# An antibody Fv against an Ilyobacter acetyltransferase

A phenylalanine on a helix, surrounded by acidic residues, is the most distinctive feature of this site on the ribosomal protein bS18-alanine N-acetyltransferase of Ilyobacter. The binder is an antibody Fv, numbered sequentially along its heavy and light chains. All structures and binding outcomes described here are computed, not measured.

Target sequence: MQIIQGMDTDNIEELYQLEKKYFPGNYYSRDSLFKMLENSRYYFWGVWKKERLIGYVILLDSIDIFEIIKIAVNTSCRNQGIGEKMLRTILQNVEKNIHLEVRESNLAAIKLYEKMGFKNLFKRKDYYGDTGEDALVMALSKQ

Starting design: VH: QVQLVQSGAEVKKPGSSVKVSCKVSGGSFNDYSVNWVRQAPGQGLEWMGRIVIMFDKTNYAQKFQGRVTITADESTSTAYMELSSLRSEDTAVYYCARKKPYRLEMIWGQGTMVTVSS VL: DIQMTQSPSSLSASVGDRVTITCQASQDVRRFFNWYQHKPGKAPNLLISDASLLNTGVPSRFSGSGSGTHFTFTISSLQPEDIATYYCQHYFPAYPSTFGQGTKLEIK

The two are predicted to dock like this:
């Protein structure tokens, strides 16, 4: 049974451990997570299974749109549709258009976003500094 | 599982102070804030304040600002709420509460009755 | 501080009725908003988080909506086990969390 809920400052240690696991070269410190969680423009959503955090998403409310800042799903749970379920729940609970950037080479993520109704908007050239790869900017329109 | 055990009932005179303890067992003490909530007879729940133990940061409801002090002792896994300048309207059951691990649901202490009477 | 005002303070309804409870925040709390059910002798039970997200295991007859300052909680078809006091709560970042005064729900 999976639980999807908003996160707050009481989730910092749990989230910090997953940040280190999923983004070992690019994770938020506990202090950064605290500051973000105290900022009303950030929404953190998690998915739990058997009382263990197995995925999360960080949204930024940019006034006109929401931006997906980070999204992580436990790789051992990928064929269980957890990323899809998490996105569907979030999409049903937000009222603004949603934008994201994704590596042009990340075909699996692009397919998932297209399945959820995201459309290609444009590319940002040389967006990813490590590879020089373009970012595909995708958006989901809310009616 | 996580349990919150509070100190016993107290009878206090107006103008005095009360300090209620809340011992947390069966889980991490530092990872979760401890909230203090009271319920006066015939009234709803009233949030008083909290301490975010990891960062030693407190937030108090404006109504109690200046009269409430919330602290935590990591060595004994115990949180405290002290309310000063007591009045008759402070007669209430005082609860400590914190979230269950990995959920938004709360675990409550058993409550501490504080009676303020002359 | 952000004050939460519930309406009504009490409500009587029959099994099968649609029940609606409202809550108003004194300032914009966006979607940092919960609904709780509280039965005597038990801890408050989270029903709805983030204004409209149904907590796992909560029956689908419960729902929530709203954002900003005006929030609505609905039971689509009242059941006998829904007798309780219901509380709204905000958890807007950097502000002290507060509850509404409660709505006591009874069966006619």
């Amino acid at each position: 049974m999976q639980i999807i809920q908003g996160m707050d400052t009481d989730n910092i240690e749990e989230l910090y451990q997953l940040e280190k696991k999923y983004f070992p070269g690019n994770y938020y410190s506990r202090d950064s997570l605290f500051k973000m969680l105290e900022n009303s423009r950030y929404y953190f959503w998690g998915v739990w299974k058997k009382e263990r955090l197995i995925g999360y998403v960080i949204l930024l409310d940019s006034i006109d749109i929401f931006e997906i800042i980070k999204i992580a799903v436990n790789t051992s749970c990928r064929n269980q549709g957890i990323g899809e379920k998490m996105l569907r729940t979030i999409l049903q609970n937000v009222e603004k258009n949603i934008h994201l950037e994704v590596r042009e080479s990340n075909l699996a993520a692009i397919k998932l976003y297209e399945k959820m109704g995201f459309k290609n908007l444009f590319k940002r050239k040389d967006y990813y500094g490590d590879t020089g790869e373009d970012a595909l900017v995708m958006a989901l329109s809310k009616q | 599982q996580v349990q919150l055990v509070q100190s016993g009932a107290e009878v206090k005179k107006p103008g005095s102070s009360v300090k209620v303890s809340c011992k947390v067992s069966g889980g991490s003490f530092n990872d979760y804030s401890v909230n203090w909530v009271r319920q006066a007879p015939g009234q709803g729940l009233e949030w008083m304040g909290r301490i975010v133990i990891m960062f030693d940061k407190t937030n108090y409801a404006q109504k109690f600002q200046g009269r409430v002090t919330i602290t935590a002792d990591e060595s004994t896994s115990t949180a405290y709420m002290e309310l000063s300048s007591l009045r008759s309207e402070d007669t209430a059951v005082y609860y400590c509460a914190r979230k269950k691990p990995y959920r938004l649901e709360m675990i409550w202490g058993q409550g501490t009755m504080v009676t303020v009477s002359s | 501080d952000i004050q939460m005002t519930q309406s009504p303070s009490s409500l009587s309804a029959s099994v099968g009725d649609r029940v609606t409870i409202t809550c108003q925040a004194s300032q914009d709390v966006r979607r940092f908003f919960n609904w709780y059910q509280h039965k005597p002798g038990k801890a408050p039970n989270l029903l709805i988080s983030d204004a409209s997200l149904l907590n796992t295991g909560v029956p689908s007859r419960f729902s929530g909506s709203g954002s900003g300052t005006h929030f609505t909680f609905t039971i689509s078809s009242l059941q006998p086990e829904d007798i309780a006091t219901y509380y709204c709560q905000h958890y807007f970042p950097a502000y002290p969390s507060t509850f509404g005064q409660g709505t006591k729900l009874e069966i006619k």

Each round is compared with the working design, initially this starting sequence.

1. Heavy p.Phe55Tyr + heavy p.Tyr102Arg gives a far poorer predicted binder and is discarded. In the starting design, Phe55 of CDR-H2 rests against target Ile12, Arg30, Asp31 and Phe34, and Tyr102 of CDR-H3 against target Glu14, Trp48 and Glu51. The variant cannot be placed reliably, and neither replacement can be blamed alone.

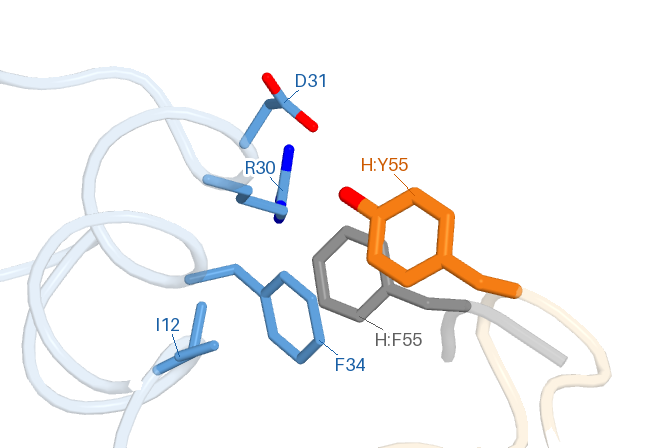
Heavy p.Phe55Tyr overlaid on the earlier pose near target Ile12, Arg30, Asp31 and Phe34, with the old side chain gray, the new orange and the target blue. The close-ups each come from a single predicted structure, whose polar contacts are dashed; the discussion ignores those that don't recur across predictions.

2. With heavy p.Lys57Tyr + light p.Leu53Ile, predicted affinity is higher, and both are carried forward. Tyr57 keeps the lysine's contact with target Phe34 and adds a hydrogen bond to target Glu38, a plausible advantage of a ring bearing a hydroxyl. In CDR-L2, Ile53 retains target Trp45 but loses Gln5.

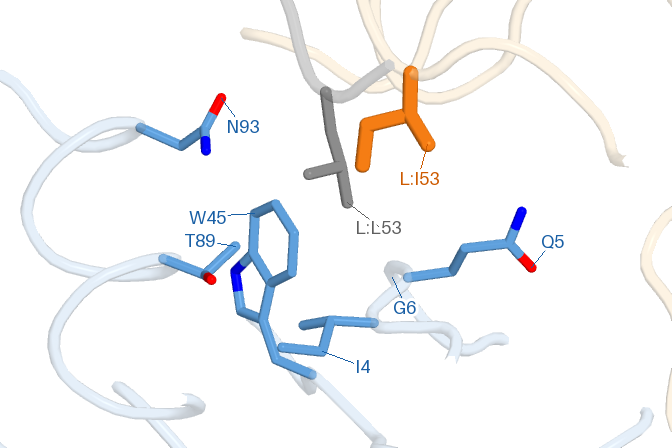
Light p.Leu53Ile near target Gln5, Trp45 and Asn93.

3. Heavy p.Ser33Ala + light p.Phe92Val + light p.Ala94Ser scores about level with the working design, which stays. Ala33 keeps the backbone hydrogen bond to target Asp10 but forfeits the serine's second bond, and Val92 only grazes target Ser40, where phenylalanine packed. Ser94 gains a backbone hydrogen bond to target Glu38, so losses and gains may cancel.

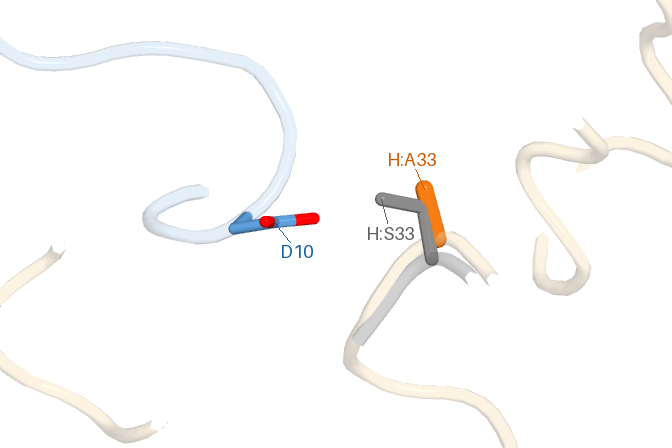
Heavy p.Ser33Ala beside target Asp10.

4. Heavy p.Tyr102Leu + heavy p.Arg103Gln + light p.Phe32Leu scores far below the working design and is dropped. It removes the rings lying against target Glu51 and Tyr43, along with a positive charge at the edge of Glu51. No dependable pose shows which loss matters.

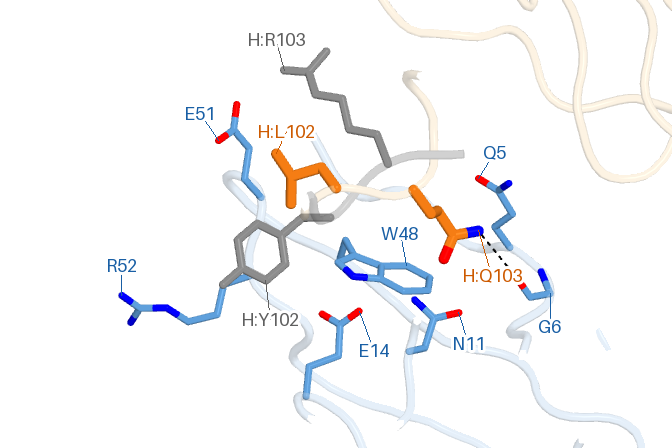
Heavy p.Tyr102Leu + heavy p.Arg103Gln near target Glu14, Trp48 and Glu51.

5. Predicted affinity is much lower for heavy p.Leu104Ala + light p.Phe32Asn, and neither is kept. Leu104 had packed against target Gln5, and Phe32 against target Tyr43. Smaller side chains may leave these surfaces uncovered, although the variant's placement is uncertain.

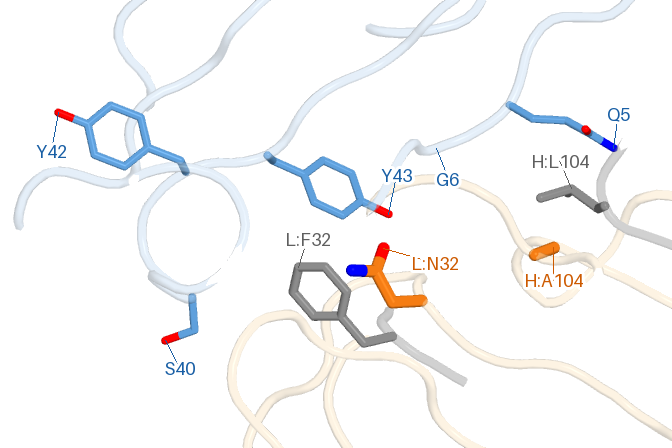
Light p.Phe32Asn + heavy p.Leu104Ala overlaid on the earlier pose near target Gln5 and Tyr43.

6. Heavy p.Lys99Asn alone makes a far poorer predicted binder, with no reliable pose, and is rejected. Lys99 forms a salt bridge with target Asp8 and lies against Asp10. This acidic loop appears to need a charge and reach that asparagine lacks.

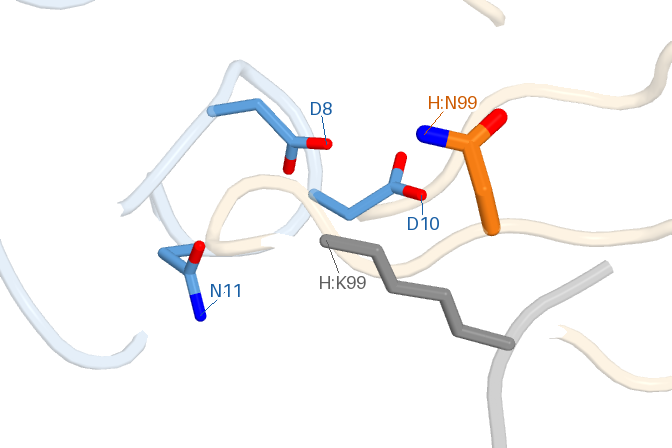
Heavy p.Lys99Asn overlaid on the earlier pose near target Asp8, Asp10 and Asn11.

7. Heavy p.Tyr57Lys + light p.Ala94Gly scores below the working design and is set aside. Lys57 still meets target Phe34, but the hydrogen bond to Glu38 disappears, as does the packing of heavy Val52 on Phe34. Gly94, like alanine, only brushes target Glu38. Together with round 2, this points to tyrosine at heavy 57, though neither round isolates it.

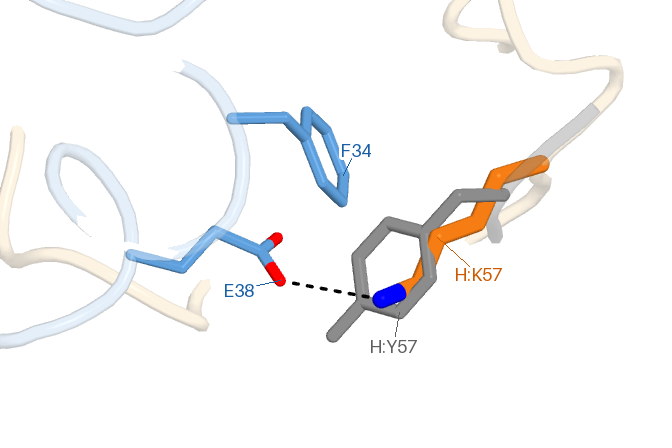
Heavy p.Tyr57Lys beside target Phe34 and Glu38.

8. For heavy p.Tyr32Asp + heavy p.Ser33Thr + heavy p.Phe55Tyr, predicted affinity is far lower, and the working design stands. In CDR-H1, Tyr32 had packed against target Asp10 and Ser33 had hydrogen-bonded to it, while Phe55 met the helix bearing target Phe34. An aspartate beside Asp10 could be repelled, but without a credible pose this is conjecture.

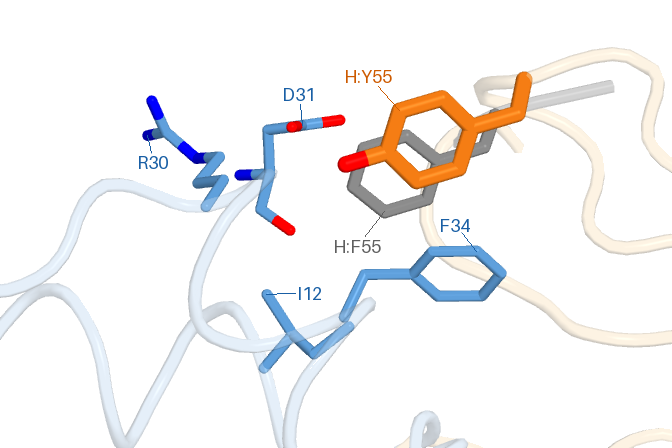
Heavy p.Phe55Tyr overlaid on the earlier pose near target Ile12, Arg30, Asp31 and Phe34.

9. Heavy p.Asp31Tyr yields a better predicted binder and is adopted. Both residues pack against target Glu13, but tyrosine does so without bringing a like charge. That relief may explain the gain in this setting, which comes despite the loss of the salt bridge between light Arg30 and target Asp61.

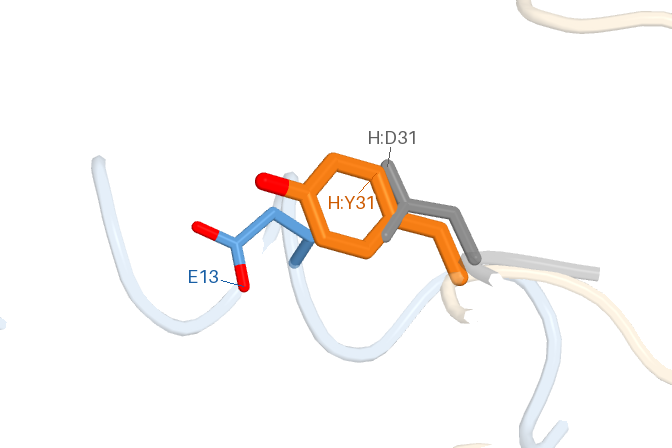
Heavy p.Asp31Tyr beside target Glu13.

10. Heavy p.Tyr31Phe + heavy p.Ser33Gly + heavy p.Tyr57Leu scores well below the working design and is not retained. Three hydroxyls go at once, from residues that met target Glu13, Asp10 and Glu38 respectively. Lost hydrogen bonds to the last two are a possible cause, but no trustworthy pose emerges.

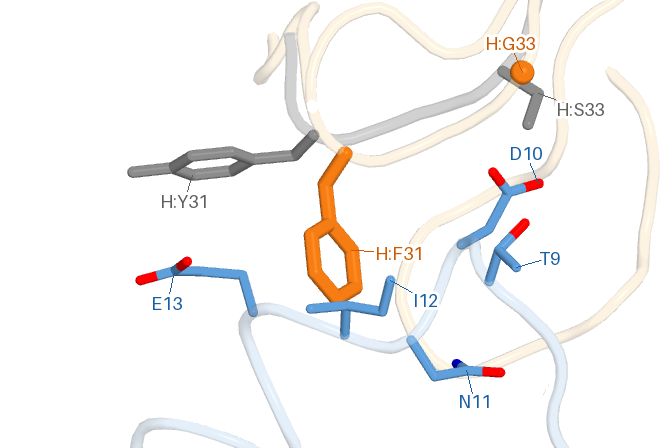
Heavy p.Tyr31Phe + heavy p.Ser33Gly overlaid on the earlier pose near target Asp10 and Glu13.

11. Heavy p.Tyr31Asp + heavy p.Phe55Tyr + heavy p.Lys100Ser raises predicted affinity and becomes the working design. Tyr55 keeps phenylalanine's packing on target Asp31 and Phe34 and hydrogen-bonds to the backbone of target Arg30, so tyrosine here does not by itself account for rounds 1 and 8. The restored heavy Asp31 only skims target Asp10 and Glu13, perhaps softening any repulsion. Heavy 100 makes no lasting contact as either residue, and the credit cannot be divided.

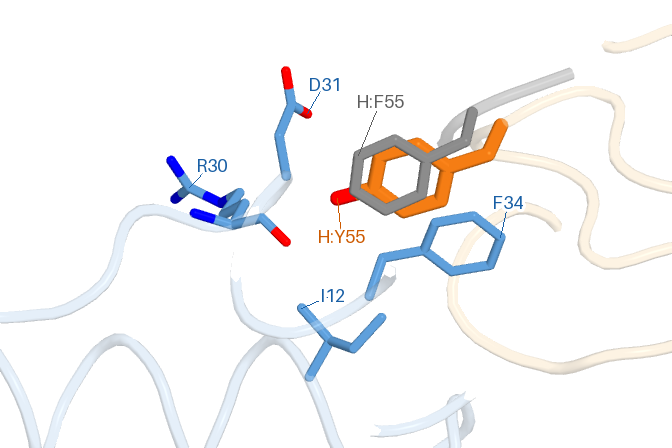
Heavy p.Phe55Tyr near target Ile12, Arg30, Asp31 and Phe34.

12. With heavy p.Pro101Gly, predicted affinity is much lower, so proline stays. Pro101 scarcely reaches target Glu51, and glycine makes no stable contact. However, heavy Arg103 also loses its packing on target Trp48, heavy Tyr57 on Glu38, and light Asp50 on Gln5. Proline probably acts by holding CDR-H3 in shape.

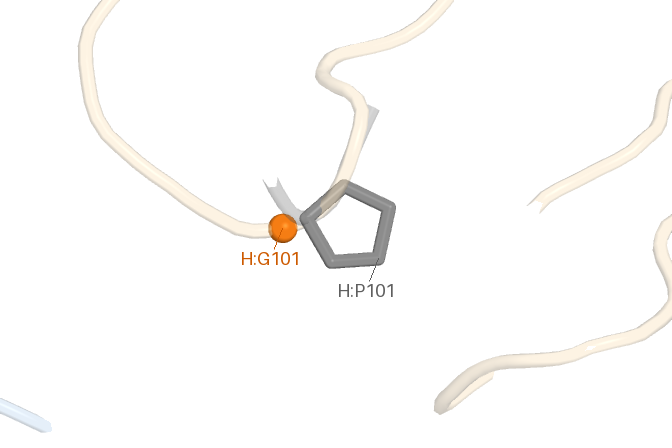
Heavy p.Pro101Gly, with no target residue close enough to draw.

13. Heavy p.Arg103Glu + light p.Ile53Val is a far poorer predicted binder and is discarded. Glu103 abandons the arginine's contact with target Trp48, and Val53 only grazes target Gln5, where isoleucine now packs. Heavy Lys99 also loses a salt bridge to target Asp10. Glutamate may be unwelcome near target Glu51, though the shorter valine could contribute.

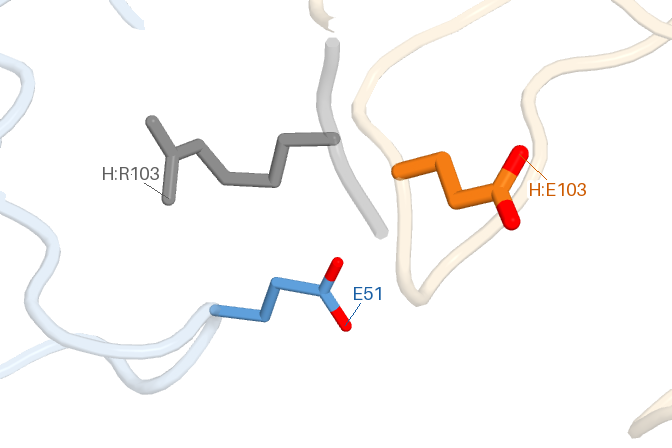
Heavy p.Arg103Glu near target Glu51, with the old binder overlaid on the new pose.

14. Light p.Arg30His + light p.Ile53Thr scores far below the working design, which is kept. Arg30 in CDR-L1 had bonded to the backbone of target Ser40, packed on Tyr43 and Phe66, and paired with Asp61. Histidine, shorter and mostly neutral, is unlikely to do all this, and threonine offers less nonpolar surface to target Gln5. The variant's pose is unresolved.

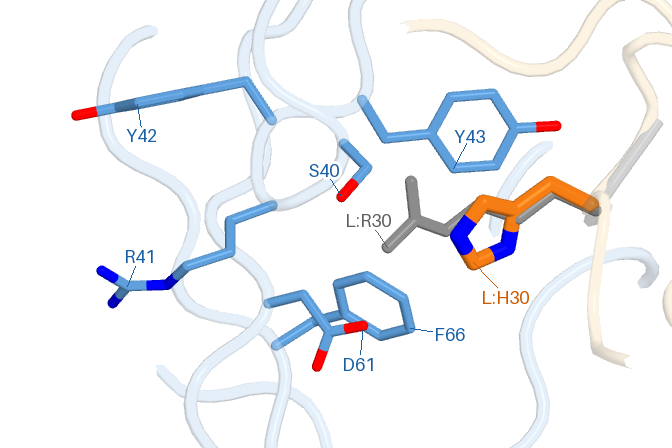
Light p.Arg30His overlaid on the earlier pose near target Ser40, Tyr43, Asp61 and Phe66.

15. Predicted affinity falls sharply with heavy p.Arg103Val + light p.Ser49Ala, and both are dropped. Valine lacks the long side chain that lay against target Trp48, whereas the framework residue Ser49 had hardly met target Gln5. Position 103 is the likelier cause, but there is no reliable pose to confirm it.

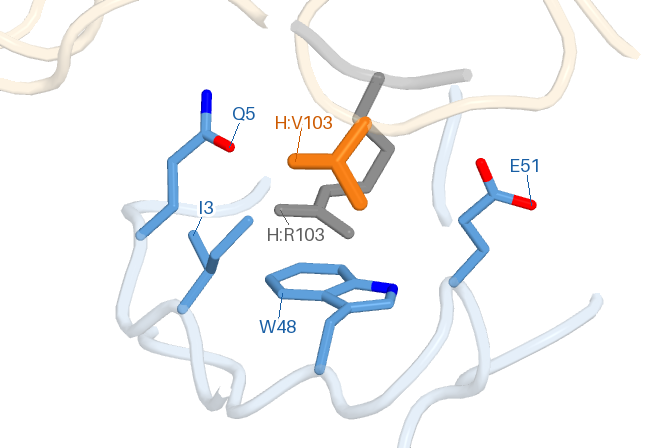
Heavy p.Arg103Val near target Trp48 and Glu51.

16. Heavy p.Val52Ser + heavy p.Tyr57Lys + heavy p.Tyr102Asn gives a much poorer predicted binder and is rejected. Ser52 largely loses valine's contact with target Phe34, and Lys57 keeps Phe34 but releases Glu38, while Asn102 still packs on target Glu51. Heavy Arg50 loses its salt bridge to target Glu38 and heavy Tyr55 its bond to target Arg30, suggesting that CDR-H2 loosens as a whole.

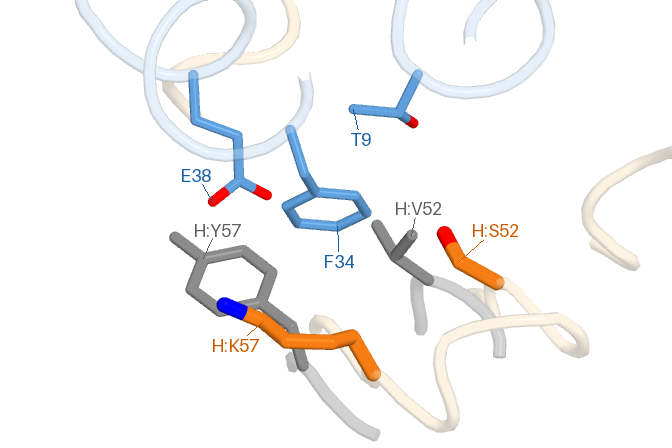
Heavy p.Tyr57Lys + heavy p.Val52Ser near target Thr9, Phe34 and Glu38.

The best design overall is that of round 11, carrying heavy p.Phe55Tyr + heavy p.Lys57Tyr + heavy p.Lys100Ser + light p.Leu53Ile. It is a far better predicted binder than the start, with a confidently modelled interface.

Final design: VH: QVQLVQSGAEVKKPGSSVKVSCKVSGGSFNDYSVNWVRQAPGQGLEWMGRIVIMYDYTNYAQKFQGRVTITADESTSTAYMELSSLRSEDTAVYYCARKSPYRLEMIWGQGTMVTVSS VL: DIQMTQSPSSLSASVGDRVTITCQASQDVRRFFNWYQHKPGKAPNLLISDASILNTGVPSRFSGSGSGTHFTFTISSLQPEDIATYYCQHYFPAYPSTFGQGTKLEIK

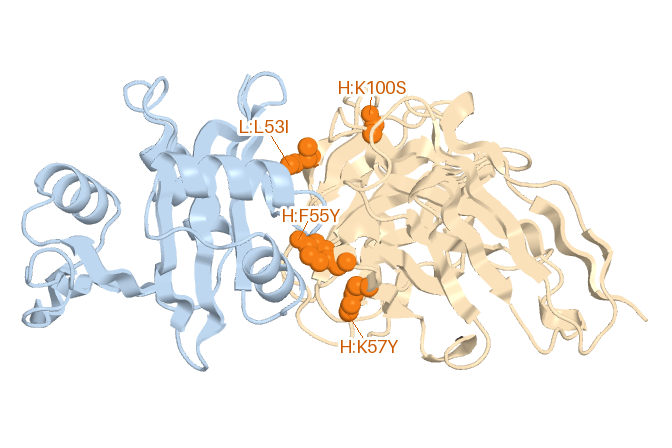
The final complex, with the target pale blue, the binder pale orange and side chains that differ from the start as orange spheres.

For this target, the predictions favor valine at heavy 52 and tyrosines at heavy 55 and 57, enclosing target Phe34 while the hydroxyls reach neighboring polar groups. They favor long positive side chains opposite the target's acids: heavy Lys99 for Asp8 and Asp10, heavy Arg50 for Glu38, and light Arg30 for Asp61. Heavy Tyr32 and Ser33 also hold target Asp10, and light Phe32 covers target Tyr43.

The clearest changes to avoid are asparagine at heavy 99 and glycine at heavy 101, each tested alone. Evidence from combined replacements also argues, less firmly, for keeping heavy Tyr102, heavy Arg103 and light Ile53, and against adding acids near target Asp10 or Glu51.